# Side-chain changes in a minibinder against HypA

A binder at this site on HypA, a bacterial hydrogenase maturation factor, has to satisfy several kinds of chemistry at once. The edge of a strand offers backbone hydrogen bonds among charged side chains, the start of a helix exposes polar groups, and a neighbouring helix presents a hydrophobic face. Every structure and binding effect described here was predicted by computation, not measured.

Target sequence: MSIAQSLLDIIKEEMHKHNAKVLKSVRLDIGQLSAIVPESLSFCFEVMTSGTELEGAELIMKIIPLKGACKECSREFEIKEYAFECPHCSSPNIDTIAGRELSIVEMEVD

Starting binder, 73 residues: GLIIPFNANGKEGARRHFTEEDQMEELLSVFYYLIEKLGIDPKKFSAEEIRKNMSNKEMFALAKRLRKALKAQ

Predicted starting complex, target first:
Amino acid sequence: MSIAQSLLDIIKEEMHKHNAKVLKSVRLDIGQLSAIVPESLSFCFEVMTSGTELEGAELIMKIIPLKGACKECSREFEIKEYAFECPHCSSPNIDTIAGRELSIVEMEVD
Amino acid sequence: GLIIPFNANGKEGARRHFTEEDQMEELLSVFYYLIEKLGIDPKKFSAEEIRKNMSNKEMFALAKRLRKALKAQ
């Protein structure tokens, strides 16, 4: 499934709910461990919106660091260099709690 | 303008998990759109062979060149 098309479906549904006619911008959180390359997504979004009512909308992207929680001591930390080991107790038993998904945070409309 | 936040008020909302295969499918969609706009017969290209033989990086580079060619018309 096209990533940009998935986003556009969600965006258009929300615009319809709010009777919005112009999309100014969309803010995305992109997980560090997601497969998404921001430049590629921005390019595909621009191509798919060109010549439509959504042309010119800005895609604003922020990379979300990979974060873990130790199953042994419950401390949370940023997972650096993909080192899945608790920096506090050295346990390898780590849950990933952020940094894997793309999220739409908000959009600006007119 | 109006800011519309996406919240976790009972909806899973806009959180999505995507793969490298999802990115390839996106680039393929864009590729076929662009060659059609350029007047190139899409049957000259097999999506299965592209998936097999091209990386996402290569497809992105190709799509950018096609977009540039289309804008030059």
């Amino acid at each position: 499934m096209s990533i940009a098309q998935s986003l556009l479906d969600i965006i258009k549904e929300e615009m319809h709910k709010h009777n919005a006619k112009v999309l100014k911008s969309v803010r995305l959180d992109i997980g560090q461990l997601s497969a998404i390359v921001p430049e590629s997504l921005s390019f595909c979004f621009e191509v798919m919106t060109s010549g439509t009512e959504l042309e010119g909308a800005e895609l604003i992207m922020k990379i979300i660091p990979l974060k873990g929680a130790c199953k042994e001591c419950s401390r949370e930390f940023e997972i650096k260099e993909y080192a899945f080991e608790c920096p506090h107790c050295s346990s390898p038993n780590i849950d990933t709690i952020a940094g894997r998904e793309l999220s739409i945070v908000e959009m600006e409309v007119d | 303008g109006l800011i519309i936040p996406f919240n976790a008020n009972g909806k899973e909302g806009a959180r999505r998990h995507f793969t490298e295969e999802d990115q390839m499918e996106e680039l393929l969609s864009v590729f076929y759109y662009l060659i059609e706009k350029l007047g190139i017969d899409p049957k000259k290209f097999s999506a299965e062979e592209i998936r097999k033989n091209m990386s996402n990086k290569e497809m992105f580079a190709l799509a950018k060149r096609l977009r540039k060619a289309l804008k030059a018309q």

Each design was made from, and compared with, the best one up to that point, called the parent. Residues belong to the binder unless assigned to the target, HypA.

## E26→I/V30→L

Both changes lay in the binder's first helix. E26 hydrogen-bonded to target S2 and the backbone of target I3 and A4, while V30 rested against target C44 and V47.

The predicted effect was strongly negative. No reliable bound arrangement emerged, so there were no new contacts to read. Isoleucine cannot make glutamate's side-chain hydrogen bonds and leucine needs more room than valine, so either change could have contributed.

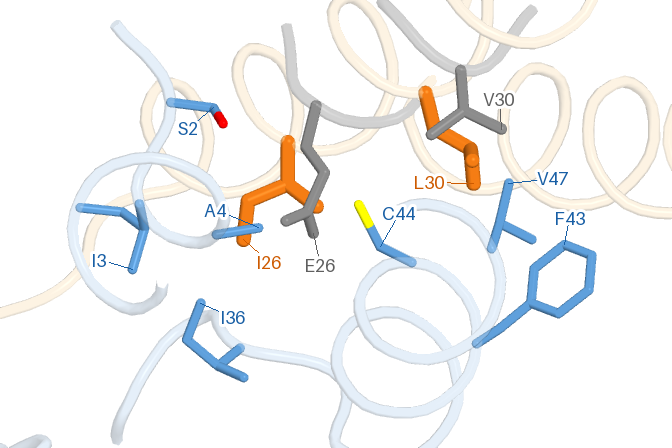
E26→I/V30→L near target S2, I3, A4, C44 and V47, with old side chains in gray, new ones in orange and target residues in blue. The close-ups each come from a single predicted structure, whose polar contacts are dashed; the text goes by what most predictions agree on, which may be fewer bonds.

## L2→H/R15→S

L2, in the binder's strand, touched target V109 and paired with its backbone. R15, in the following loop, formed a salt bridge with target E101.

Predicted affinity was higher, and this design became the parent. H2 kept leucine's contacts, while S15 exchanged the salt bridge for a hydrogen bond to target S103. H17 gained a bond to the backbone of target R100, although G1 lost one to target E108. A small polar residue may have seated the loop better, but neither change was tested alone.

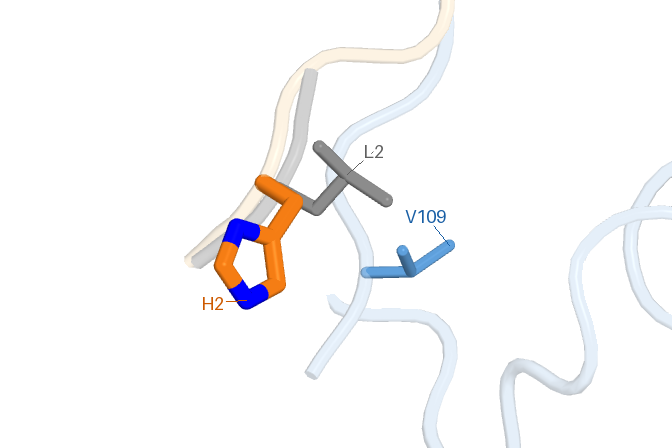
L2→H beside target V109.

## H17→E

Loop residue H17 hydrogen-bonded to the backbone of target R100. Replacing it with glutamate gave a better predicted binder, and the change was carried forward.

E17 lay against target R100 and E101 and formed a salt bridge with the arginine. A fully charged side chain with a partner in reach probably offered more than histidine had, despite the like charge nearby.

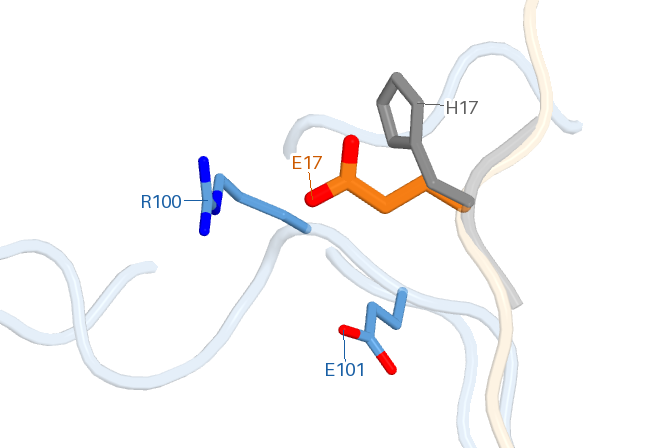
H17→E with target R100 and E101.

## E26→D

This change shortened the acid that bonded to target S2 and the backbone of target I3 and A4. Its predicted effect was positive, and D26 joined the parent.

Aspartate kept those hydrogen bonds, while D22 and Q23 gained bonds to the backbone of target M1 and V37, respectively. R67 lost its bond to target S50. A carboxylate suits the start of a helix, where backbone NH groups lack partners, and the shorter one plausibly let the binder's helix settle closer.

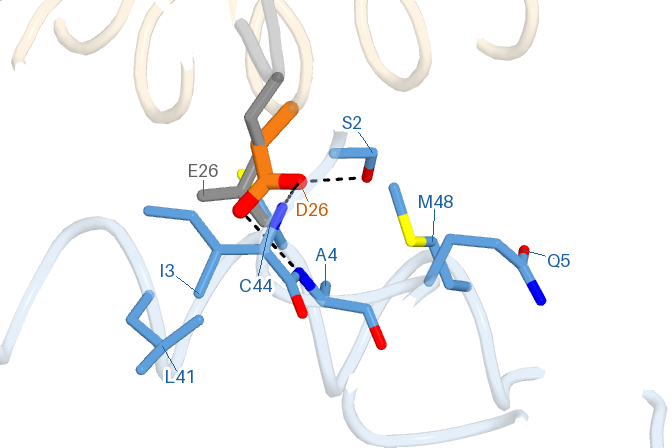
E26→D among target S2, I3, A4 and C44.

## G1→E/I4→E

G1 only grazed the target's C-terminal end. I4, in the strand, lay against target H18, M107 and V109 and paired with the methionine's backbone.

Predicted affinity was lower, and the parent stayed. E4 made no lasting contact, and E1 took over the pairing with target V109 from H2. Losing a hydrophobic anchor may have let the strand slip, though the two changes were not separated.

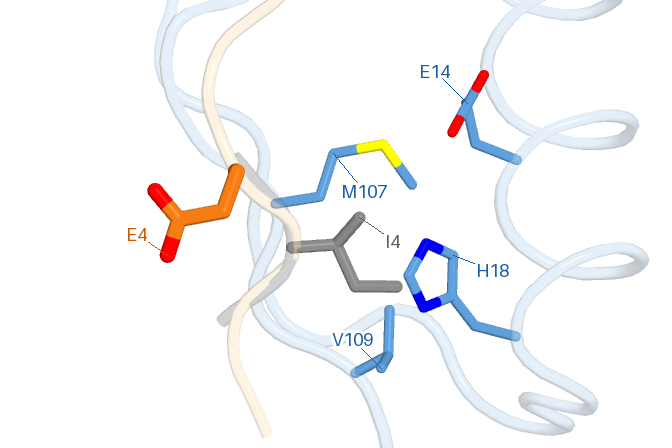
I4→E near target H18, M107 and V109.

## E17→R/D22→H

E17 formed a salt bridge with target R100. D22, in the first helix, touched target M1 and I3 and bonded to the methionine's backbone.

Predicted affinity was about the same, so neither change was kept. R17 now paired with target E101, while H22 touched only target I3. With opposite charges side by side on HypA, position 17 can apparently find a partner with either sign, although the two changes could also have offset each other.

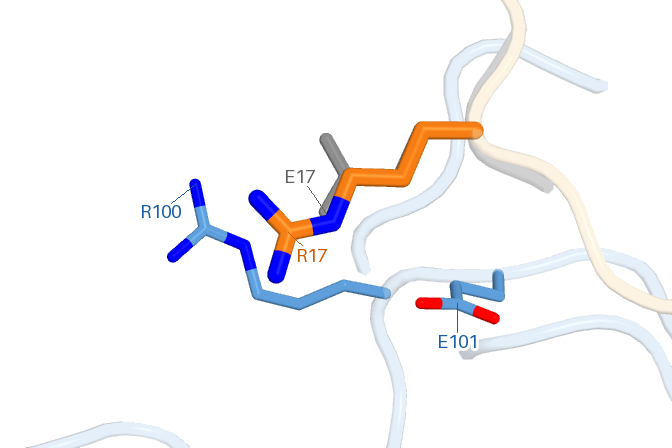
E17→R alongside target R100 and E101.

## F60→L

F60, in the third helix, covered target E39, S40 and F43. Leucine had a neutral predicted effect and was not adopted.

L60 reached the same residues, suggesting that this patch needs hydrophobic cover but not necessarily an aromatic ring.

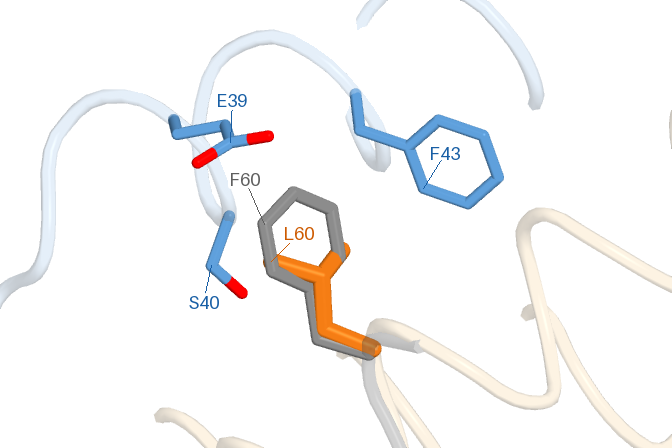
F60→L against target E39, S40 and F43.

## V30→L

In the current parent, V30 of the first helix nestled among target F43, C44, V47 and M48. The leucine variant was a far poorer predicted binder and was set aside.

L30 no longer touched target M48, and D22 lost its hold on target M1. The longer side chain probably fitted this snug site badly and displaced the helix. That may also explain part of the E26→I/V30→L result.

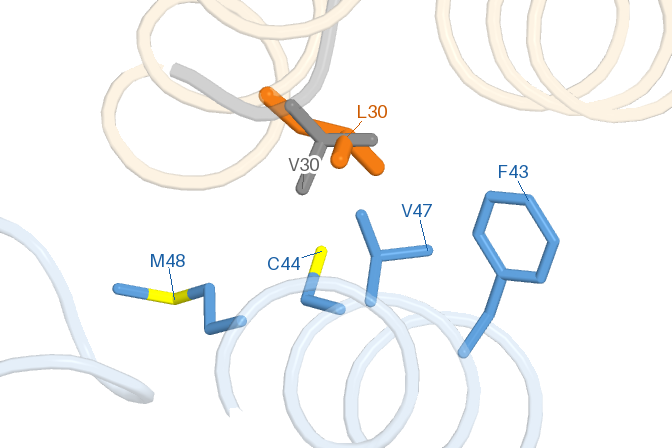
V30→L amid target F43, C44, V47 and M48.

## I4→L

Strand residue I4, in contact with target H18, M107 and V109, was exchanged for its isomer. Predicted affinity hardly moved, and isoleucine stayed.

L4 preserved those contacts and the backbone pairing. Hydrophobic character seemed to matter more here than the position of the branch.

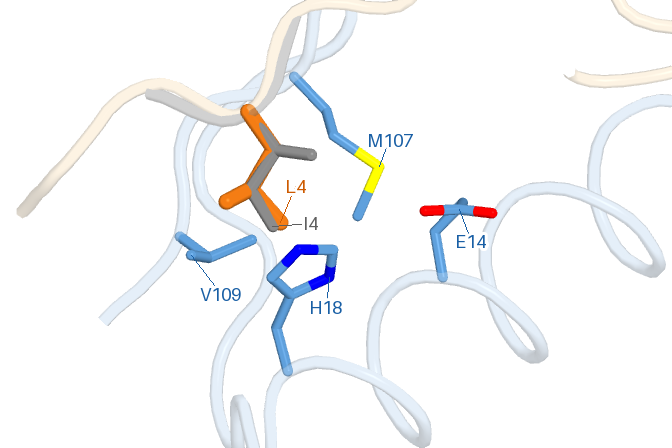
I4→L with target H18, M107 and V109.

## F6→L

F6, just beyond the strand, touched target I10, E14 and I104 through M107, and paired with the backbone of target V105. The change was expected neither to help nor to hurt, and was not kept.

L6 held the backbone bond but no longer packed against target I10 or V105. The remaining contacts, including target I104 and M107, were apparently enough.

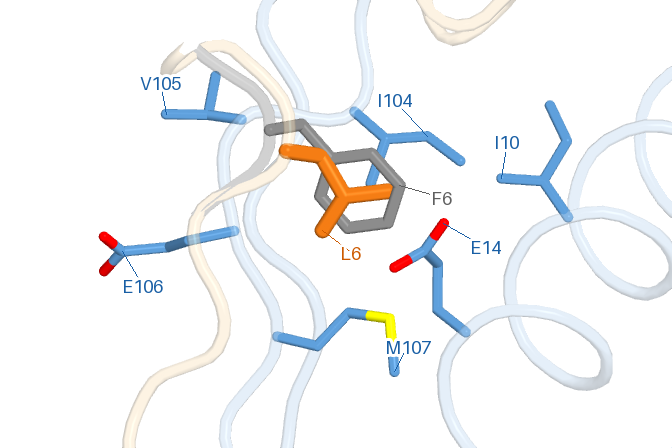
F6→L near target I10, E14 and I104 through M107.

## A63→F

A63, in the third helix, set its methyl group against target F43. Phenylalanine here was expected to hurt greatly, so the parent kept alanine.

F63 still touched target F43, and R16 and R67 gained contacts with target M1 and V47, respectively. These contacts did not explain the result, though crowding between the helices was one possibility.

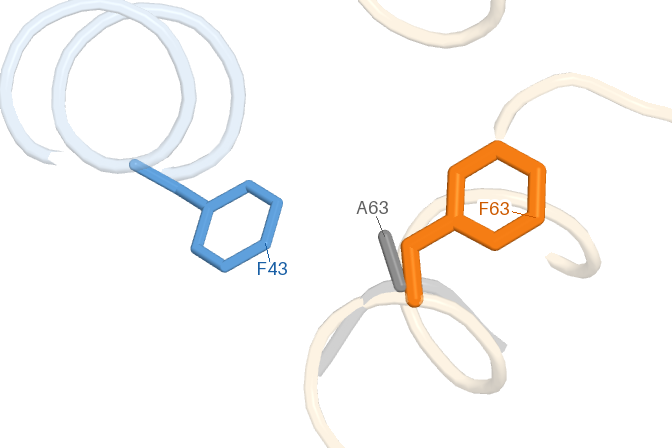
A63→F beside target F43.

## R16→E

Loop residue R16 paired backbone to backbone with target L102. Reversing its charge left predicted affinity essentially unchanged, and the parent stood.

E16 made the same bond, presumably because this interaction does not depend on the side chain.

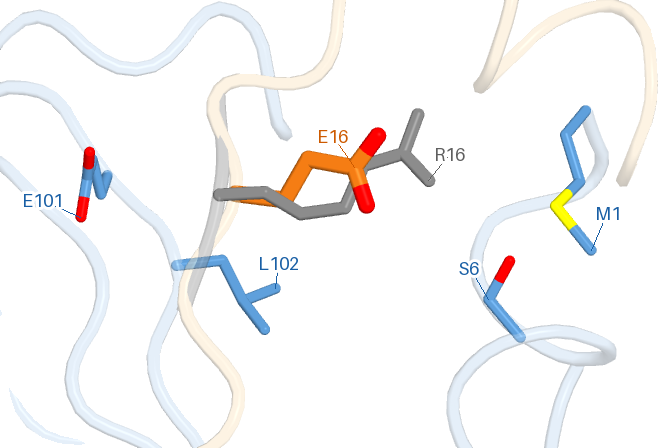
R16→E near target M1, S6, E101 and L102.

## D26→N/K64→F

D26 bonded to target S2 and the backbone of target I3 and A4, while K64, in the third helix, leaned on target F43.

Predicted affinity was much lower, and both changes were dropped. F64 still touched target F43. N26 kept the backbone bonds but lost the one to target S2, and D22 lost its bond to target M1. A neutral amide probably caps the target helix less well than a carboxylate, but F64 may have shared responsibility.

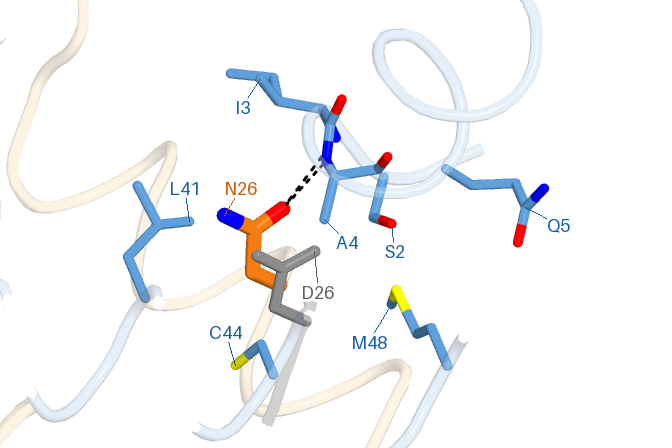
D26→N with target S2, I3, A4 and C44.

## R16→W

Here R16, whose contact was its backbone bond to target L102, became a large aromatic residue. The predicted effect was negligible, and arginine was retained.

W16 kept the bond and spread over target S6, L7, I10, L102 and I104, while S15 stopped packing against target S103. The contacts did not reveal why this broader coverage brought no predicted gain.

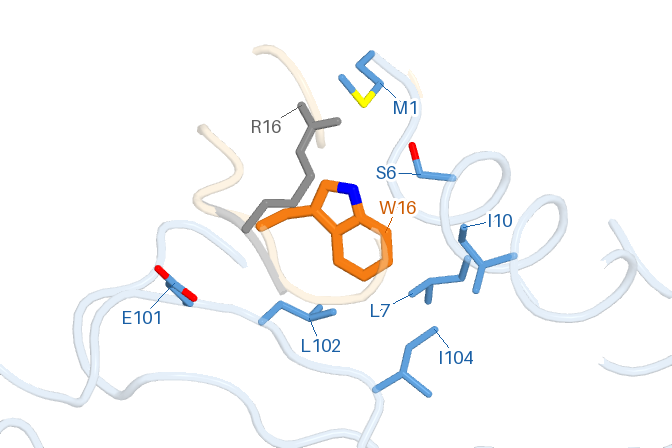
R16→W among target S6, L7, I10, L102 and I104.

## D26→L

D26, hydrogen-bonded to target S2, I3 and A4, gave way to a nonpolar residue of similar shape. The result was a much poorer predicted binder, which was discarded.

L26 touched target A4 and C44 but made none of those bonds. New contacts elsewhere, from F18 to target A35 and from L34 to target V47, did not compensate. Covering the helix's NH groups without giving them a partner was the likely cost.

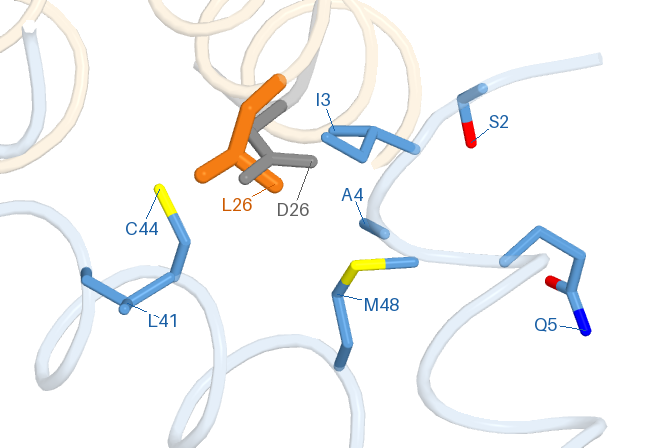
D26→L next to target S2, I3, A4 and C44.

## I3→D

The binder's I3, in its strand, lay across target E106 and E108. With aspartate there, predicted affinity was similar, and the change was not taken up.

D3 sat near both like charges and still touched target E106, while G1 gained a backbone hydrogen bond to target D110. Exposure to water may have softened the repulsion.

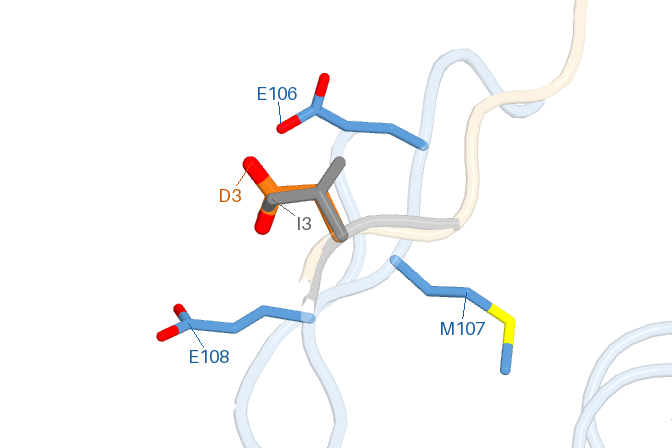
I3→D beside target E106, M107 and E108.

## L2→H/R15→S/H17→E/E26→D

The best design overall carried these four changes and was a far better predicted binder than the start, with a confidently modelled interface.

Final binder: GHIIPFNANGKEGASREFTEEDQMEDLLSVFYYLIEKLGIDPKKFSAEEIRKNMSNKEMFALAKRLRKALKAQ

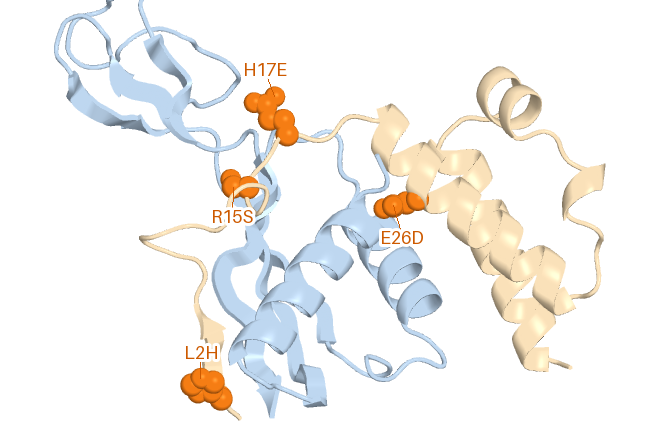
The whole final complex, with HypA in pale blue, the binder in pale orange and side chains that differ from the start as orange spheres.

## What HypA wants from a binder

The predictions favor a short acid at binder position 26, capping the helix that begins just after target S2. Aspartate did better than glutamate and leucine far worse. Designs with asparagine or isoleucine, each alongside another change, also fared very poorly.

Against the hydrophobic face formed by target F43, C44, V47 and M48, they favor small nonpolar residues: valine at binder position 30 and alanine at 63. Position 60 accepted either phenylalanine or leucine.

Along the target strand, they favor backbone pairing supported by hydrophobic side chains at binder positions 4 and 6, where leucine also served. Histidine at 2 and serine at 15 were favored as a pair, as was a charge at 17 within reach of target R100 or E101, with the clearest support for glutamate. Positions 3 and 16 tolerated very different side chains.

The changes to avoid, as modelled, are removing the carboxylate at 26, adding bulk at 30 or 63, and probably placing an acid at 4.